# A two-helix minibinder against an acidobacterial lipocalin-like protein

A cysteine sits in a loop of the target, just ahead of a glutamine, two consecutive prolines, an alanine and a valine. This loop, a leucine-bearing helix and a second short loop form most of the site considered here, on a lipocalin-like domain-containing protein from an Acidobacteriota bacterium.

Target sequence: MTLKHSNSSFAAVLLFALLAAACGGDDSSPTAPTPAVTLTGMWAGTFNGALIQGDGQATLTQTGTEVTGEWSAPMPQPLILLGAPDIDLFGPAEGTVNGTSATITMRFNEAFVSYFGSADCGLEAEVTFNETTLEGSWMNNEHCQPPAVDSGTLNFMRQ

Starting 65-residue binder: NKKRKRIRALRKFEKKPSKKFDELIAEAEEAGEEDAEEKMAEIRNAKARVRKAVLTEIDRLERSL

Predicted complex (target, then binder):
């Protein structure tokens, strides 16, 4: 009787004391879980293709697995020499996200159809992203006509 | 056969802009001003960039046949 009671009380107190000390001893409360990384935000960086190169940007919104937004890049000088307007390339972006990867179509605005082909002409990008970077490769789709023929990489930072 | 048609179109296109760039180079040389050599170099670079883009796409399409 006495040994069981003493042993049981002593073991219970020690276990609670150890658990309380472990919980109370961790002065840094666990930081909130890192939120899932999304494509939502403003991105700026570089395109690196034979024609499309230099400072670009994208403003994206992710809803579930879908992403929508807008993008821009400098008009390639060679295309200006061939008669394209001296204004930035721009248009809608849309795509599908799988984890931290995405496929994104960066279409040219309809104002560029006479130079680049159909309204479906755009760049097809395969990208990966994290909290800081958005990087990948891209190429023109089949809807583009020459001179809208290019491929390369992109390297963007979250703004 | 759509890929072969596109390859032929790209090869034809590459020749046409090359001629246009050569015409622009000749015009810059004929104008003959203080910046003529810089302008000609810019146009030669533009020509090379268009050629690189077109040949890269042709190569990609040919590999996928």
């Amino acid at each position: 009787m006495t040994l069981k009671h003493s042993n049981s009380s002593f073991a219970a107190v020690l276990l609670f004391a150890l658990l309380a000390a472990a919980c109370g001893g961790d002065d840094s409360s666990p930081t909130a879980p890192t939120p899932a990384v999304t494509l939502t935000g403003m991105w700026a960086g570089t395109f690196n293709g034979a024609l499309i190169q230099g400072d670009g940007q994208a403003t994206l919104t992710q809803t579930g697995t879908e992403v929508t937004g807008e993008w821009s890049a400098p008009m390639p000088q060679p295309l200006i020499l061939l008669g394209a307007p001296d204004i930035d390339l721009f248009g809608p972006a849309e795509g599908t996200v799988n984890g931290t990867s995405a496929t994104i179509t960066m279409r040219f605005n309809e104002a560029f159809v006479s130079y680049f082909g159909s309204a479906d002409c755009g760049l097809e990008a395969e990208v990966t992203f994290n909290e800081t970077t958005l990087e990948g490769s891209w190429m023109n789709n089949e809807h583009c006509q020459p001179p809208a023929v290019d491929s390369g990489t992109l390297n963007f930072m979250r703004q | 056969n759509k890929k072969r048609k596109r390859i032929r179109a790209l090869r034809k296109f590459e020749k046409k802009p090359s001629k246009k760039f050569d015409e622009l180079i000749a015009e810059a040389e004929e104008a003959g001003e203080e910046d003529a050599e810089e302008k000609m170099a810019e146009i030669r670079n533009a020509k090379a960039r268009v050629r690189k883009a077109v040949l890269t796409e042709i190569d990609r399409l040919e590999r996928s046949l």

All structures and binding effects here are model predictions, and experiments might show otherwise. Every mutation is in the binder, and each design is compared with the parent, meaning the best design so far.

## The cysteine loop and its neighbours

Here tryptophan in place of Arg6 lowers predicted binding. The arginine, on the binder's first helix, donates a hydrogen bond to the backbone of target Cys144, whereas tryptophan lies against target Gln145. The rigid, bulky ring may suit this polar spot poorly, and the lost bond need not be the cause.

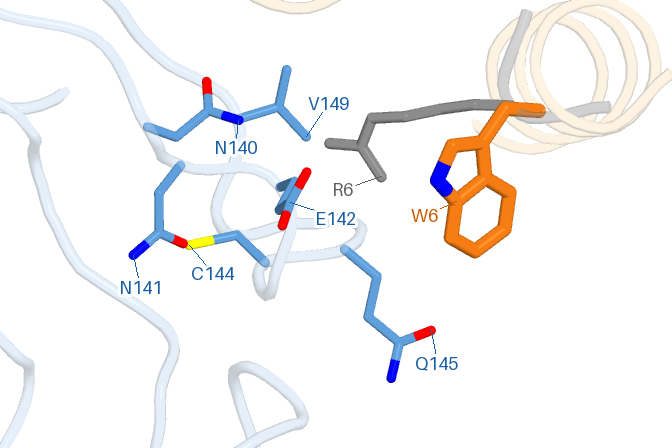
Tryptophan in place of Arg6 near target Cys144 and Gln145, with the old side chain gray, the new one orange and target residues blue. Only one of the repeated predictions is pictured each time, with dashes for its possible hydrogen bonds; the discussion ignores those that don't recur across predictions.

In the event of tryptophan in place of Val54 and asparagine in place of Glu57, both on the second helix, affinity will probably stay put. Tryptophan only grazes target Val149, as valine does, while residue 57 leaves Val149 to hydrogen-bond with target Asn140. Other contacts come and go, perhaps cancelling out, and the parent stands.

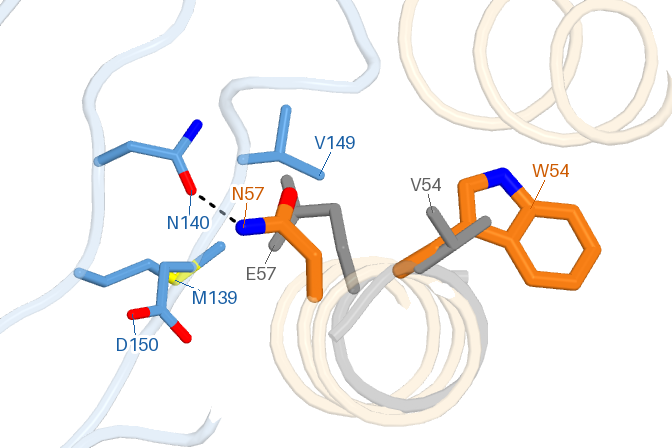
Tryptophan in place of Val54 and asparagine in place of Glu57, near target Asn140 and Val149.

Lysine in place of Ala9 renders the binder more potent at binding the target, by prediction. Alanine makes no lasting contact from this first-helix position, but lysine is long enough to hydrogen-bond with target Gln145. That added reach plausibly explains the gain, and this design becomes the parent.

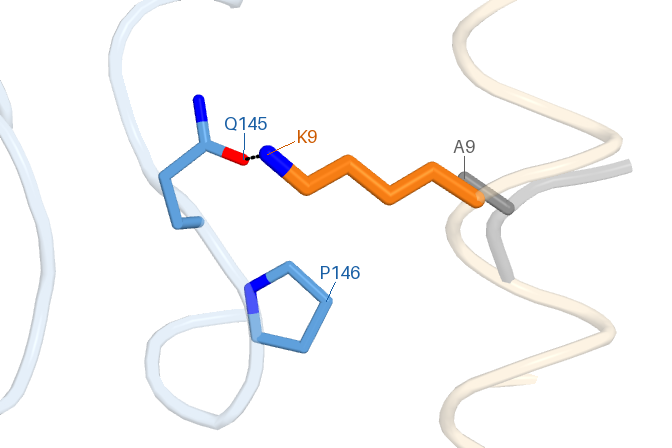
Lysine in place of Ala9, beside target Gln145 and Pro146.

With methionine in place of Arg6 and tyrosine in place of Glu42, predicted binding stays level. Methionine gives up the bond to target Cys144 and merely brushes the loop. On the second helix, tyrosine rests against target Gln77, which glutamate hardly reaches, and binder Glu57 gains a bond to target Asn140. Neither mutation is kept.

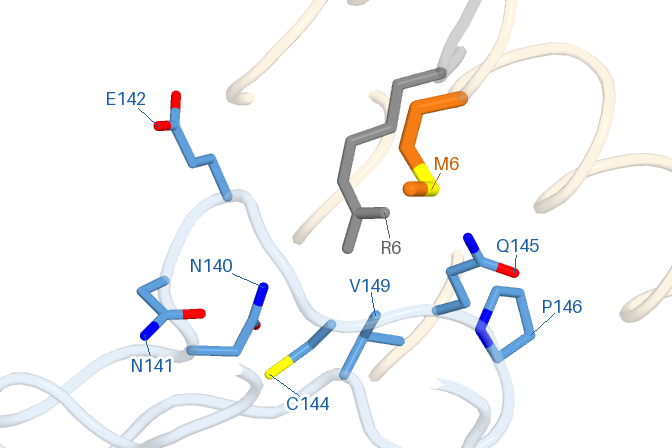
Methionine in place of Arg6, near target Cys144, Gln145 and Pro146.

Due to glutamine in place of Leu10 and aspartate in place of Glu57, the modelled interaction is undermined. Leucine covers target Pro146 and Val149, while glutamine retains only the proline. Aspartate stays against Val149 and adds a hydrogen bond to target Asn140. Thinner nonpolar cover at position 10 is a reasonable suspect, though the paired mutations cannot be separated.

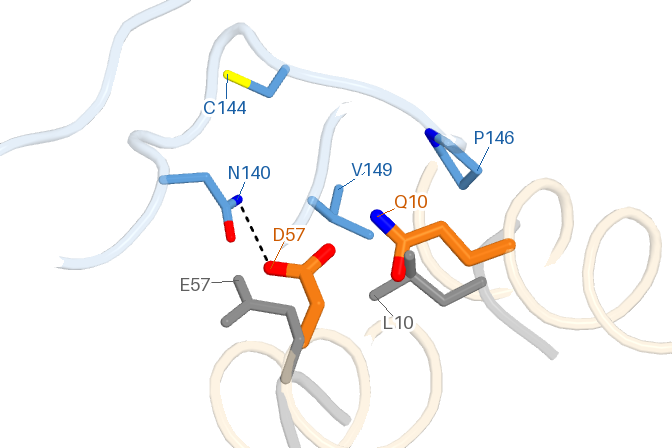
Glutamine in place of Leu10 and aspartate in place of Glu57, near target Asn140, Pro146 and Val149.

## The target helix and the flanking loops

Should serine stand in place of Phe21 and asparagine in place of Arg60, predicted recognition will deteriorate sharply. In the parent, Phe21 on the first helix nestles against target Leu81 and Leu82, and Arg60 on the second lies along target Met139. The mutant has no reliable modelled placement. Both replacements are smaller and may leave these nonpolar surfaces uncovered.

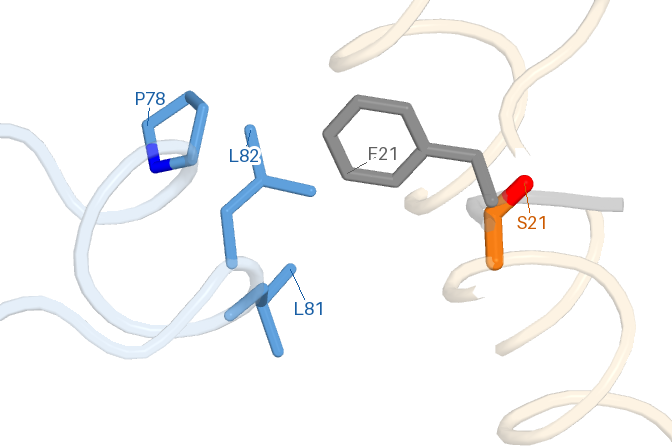
Serine in place of Phe21, laid onto the parent's pose, near target Pro78, Leu81 and Leu82.

Here methionine in place of Arg6, on its own, keeps predicted binding steady. Again the bond to target Cys144 gives way to a light touch on the loop, and binder Glu57 bonds to target Asn140. The arginine's bond therefore seems dispensable, although the parent retains it.

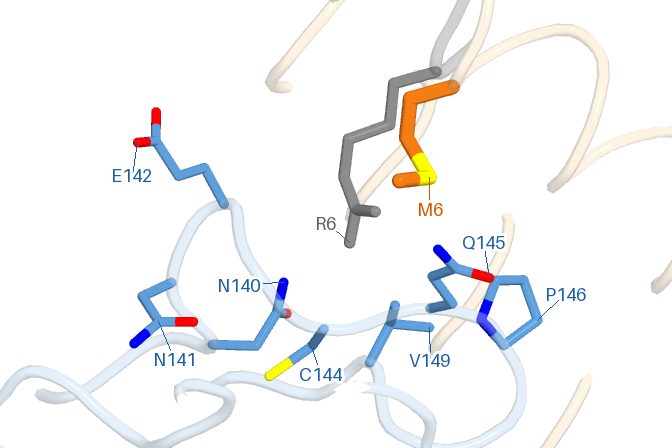
Methionine in place of Arg6, beside target Cys144, Gln145 and Pro146.

In the event of glutamate in place of Lys9 and alanine in place of Glu57, affinity will probably hold. Glutamate loses the bond to target Gln145, while even alanine maintains contact with target Val149. Given lysine's earlier gain, either alanine compensates or that bond matters less than it appears to. The parent stands.

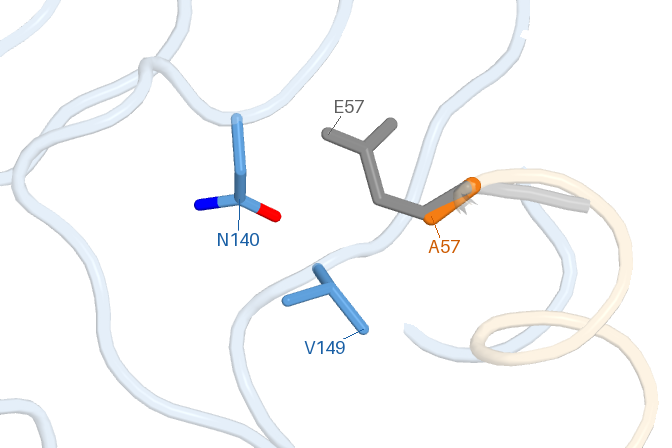
Alanine in place of Glu57, near target Asn140 and Val149.

Threonine in place of Val54 leaves the binder neither more nor less potent in the prediction. Valine's faint contact with target Val149 disappears, and binder Ala53 picks up target Asp150. Position 54 appears peripheral, and valine stays.

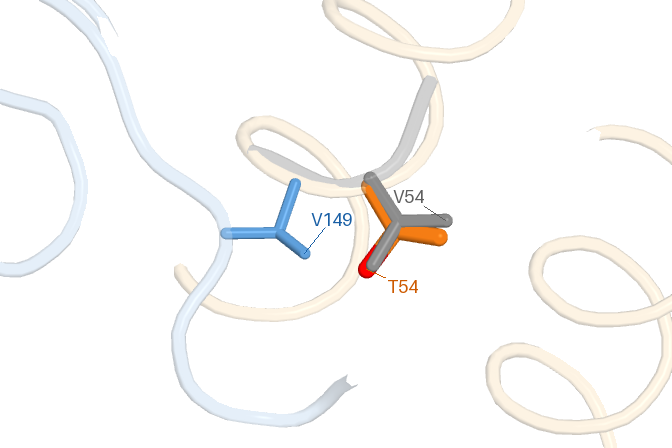
Threonine in place of Val54, near target Val149.

With phenylalanine in place of Arg49 and lysine in place of Glu57, predicted binding falls steeply, and the complex cannot be modelled with confidence. From the second helix, Arg49 hydrogen-bonds to the backbone of target Ala50 and Leu51 and leans on target Pro78. A phenyl ring cannot donate such bonds, which may explain the loss, but the charge reversal beside target Val149 could contribute.

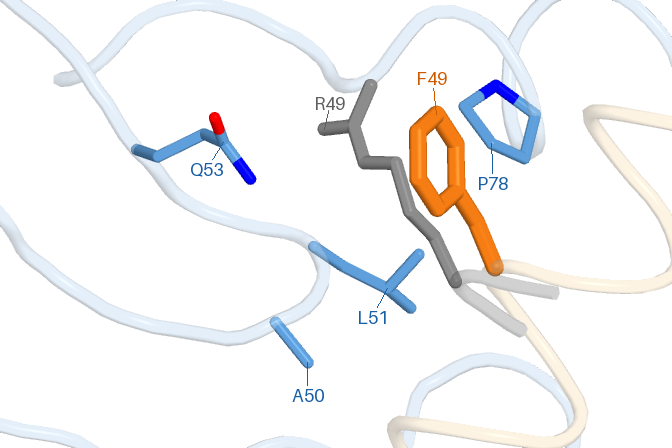
Phenylalanine in place of Arg49, near target Ala50, Leu51, Gln53 and Pro78.

Due to lysine in place of Arg6 and tyrosine in place of Phe21, the predicted interaction is severely undermined. The parent's residues meet the backbone of target Cys144 and target Leu81 and Leu82, respectively, but the mutant yields no trustworthy arrangement. Both mutations are conservative, and the contacts do not explain so large a loss.

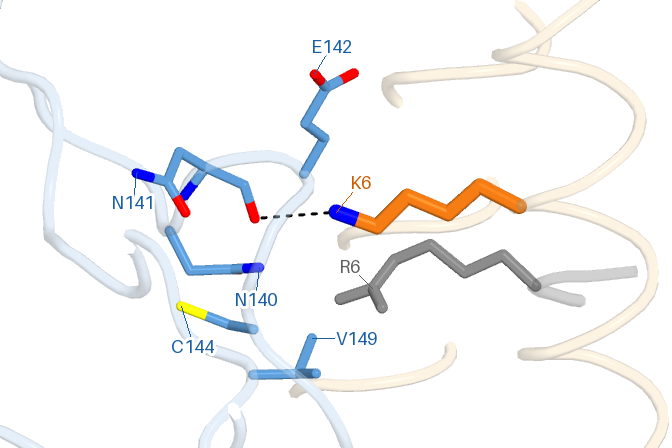
Lysine in place of Arg6, near target Glu142, Cys144 and Val149.

## Around target Gln77 and Pro78, and across to Leu51

Should alanine stand in place of Pro17 and serine in place of Ala46, recognition is expected to improve. Residue 17 still touches target Leu82, and residue 46 target Pro78. Binder Phe13 now reaches Leu82 as well, and Lys9 gains target Pro146 as Leu10 loses it. Removing a proline may let the first helix settle better, though neither mutation can be credited alone. Both pass into the new parent.

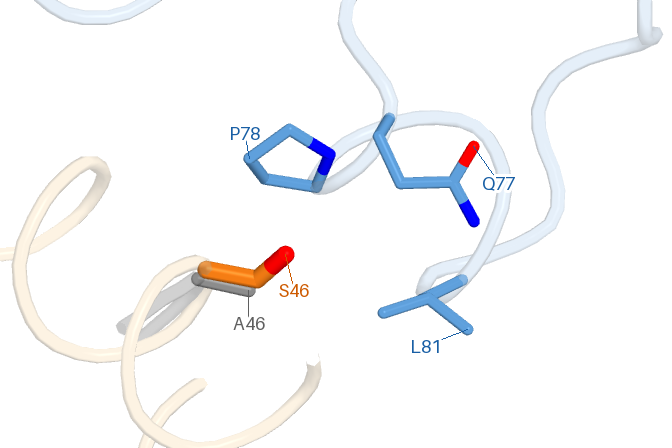
Serine in place of Ala46, near target Gln77, Pro78 and Leu81.

Here leucine in place of Glu42 keeps computed binding steady. In the new parent, glutamate both touches and hydrogen-bonds with target Gln77. Leucine preserves only the touch, suggesting that the bond adds little, and it is not adopted.

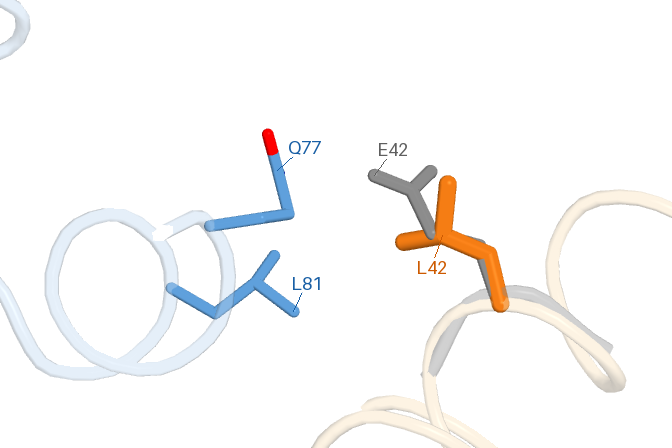
Leucine in place of Glu42, near target Gln77 and Leu81.

In the event of leucine in place of Ala53 and glutamine in place of Glu57, affinity will probably decrease. Alanine, on the second helix, meets only target Leu51, whereas leucine also reaches target Ala50, Val149 and Asp150. Glutamine keeps Val149 and bonds to target Ser151. However, binder Lys9 loses its bond to target Gln145, and binder Lys52 leaves Ala50. The larger leucine may wedge the partners apart, so added contacts need not mean a better fit.

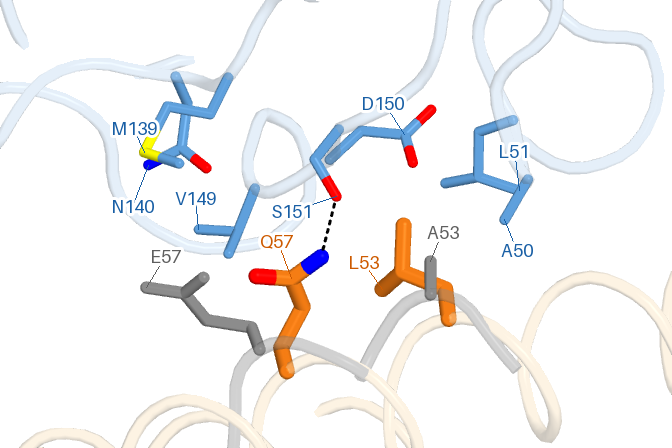
Leucine in place of Ala53 and glutamine in place of Glu57, near target Ala50, Leu51, Val149, Asp150 and Ser151.

Glutamine in place of Glu42 renders the binder no more and no less potent, as modelled. The bond to target Gln77 goes and only a glancing contact remains, further evidence that this position is permissive. Glutamate stays.

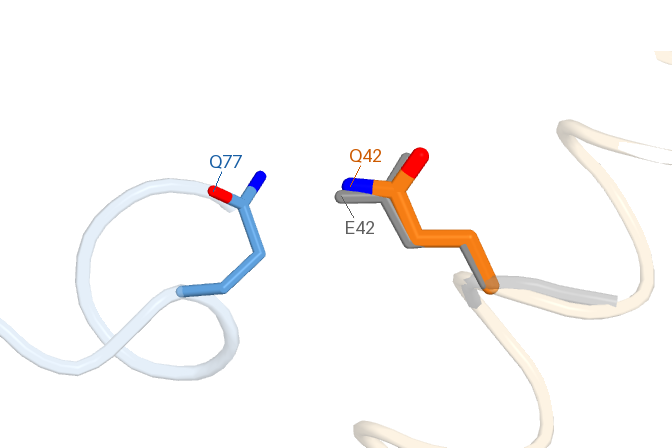
Glutamine in place of Glu42, beside target Gln77.

## The leucine patch and the first helix

With tyrosine in place of Phe21 and isoleucine in place of Arg60, predicted binding stays level. Tyrosine keeps the ring against target Pro78, Leu81 and Leu82, and its hydroxyl bonds to the Pro78 backbone. Isoleucine covers target Met139 as arginine does. Tyrosine is thus tolerated here, unlike in the earlier parent when paired with Lys6. Neither mutation is carried forward.

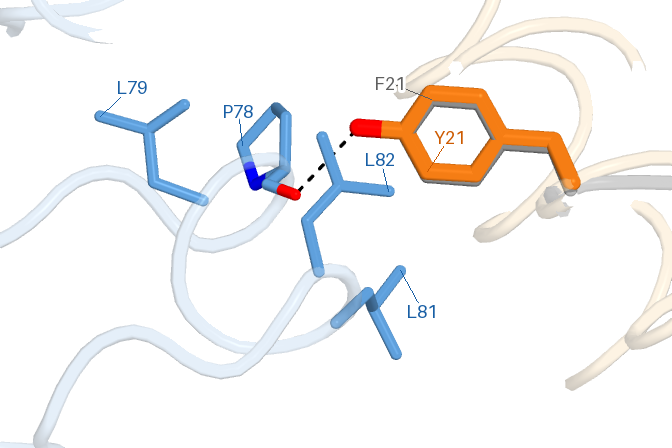
Tyrosine in place of Phe21, near target Pro78, Leu81 and Leu82.

Due to arginine in place of Phe21 and leucine in place of Glu42, the computed interaction is greatly weakened. Arginine bonds to the backbone of target Pro78 but lies only against Leu82, and Leu42 loses touch with target Gln77. Because Leu42 alone is neutral, arginine is the likely cause, probably because a charged chain covers leucines less well than a ring does.

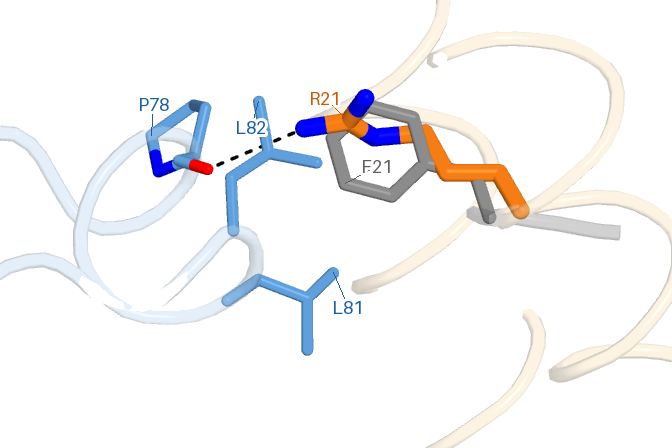
Arginine in place of Phe21, near target Pro78, Leu81 and Leu82.

Should methionine stand in place of Arg6 and glutamate in place of Ala48, recognition is predicted to continue unaltered. Methionine trades the bond to target Cys144 for contact with target Gln145. Residue 48, on the second helix, makes no lasting target contact in either form. The parent stands.

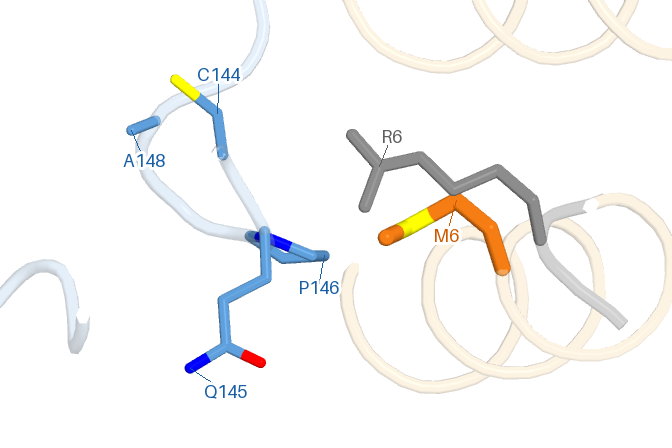
Methionine in place of Arg6, near target Cys144, Gln145 and Pro146.

Here methionine in place of Leu10 and tyrosine in place of Phe21 keep predicted binding steady. Methionine holds target Val149 and adds Pro146, while tyrosine again covers the leucine patch and bonds to the backbone of target Pro78. Both seem to preserve the nonpolar fit without bettering it, and neither is kept.

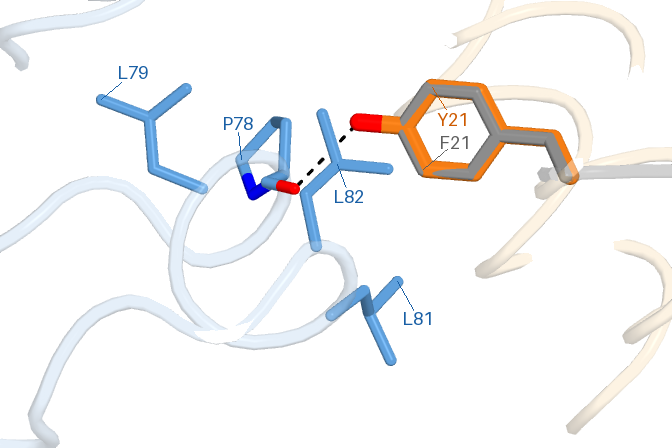
Tyrosine in place of Phe21, beside target Pro78, Leu81 and Leu82.

## The whole interface

The best design carries Lys9, Ala17 and Ser46. Its interface is modelled with confidence, and it is predicted to bind far better than the start.

Final binder: NKKRKRIRKLRKFEKKASKKFDELIAEAEEAGEEDAEEKMAEIRNSKARVRKAVLTEIDRLERSL

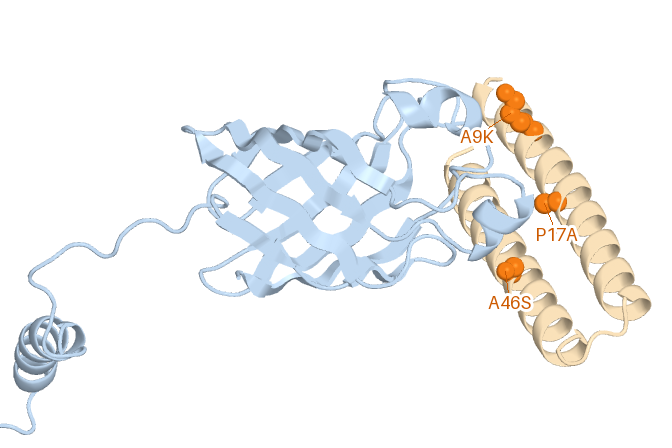
The final complex, with the target pale blue, the binder pale orange and side chains that differ from the start as orange spheres.

The predictions favor an aromatic ring at binder position 21, against target Pro78, Leu81 and Leu82, with phenylalanine the safer choice and tyrosine dependent on context. At the cysteine loop, they favor lysine at 9 reaching target Gln145, and leucine or methionine at 10 against target Val149. Binder Phe13, never varied, spans target Leu82, Pro146 and Pro147. Ala17 and Ser46 are favored as a pair.

Evidence from paired mutations also supports arginine at 49 for the backbone of target Ala50 and Leu51, a small residue at 53, and arginine or isoleucine at 60 over target Met139. Binder positions 42, 48 and 54 appear permissive, and 57 accepts alanine or asparagine.

The predictions argue against tryptophan at 6 and arginine at 21. Less certainly, they disfavor lysine at 6, glutamine at 10, serine at 21, phenylalanine at 49 and leucine at 53. An extra hydrogen bond does not appear to make up for lost nonpolar cover.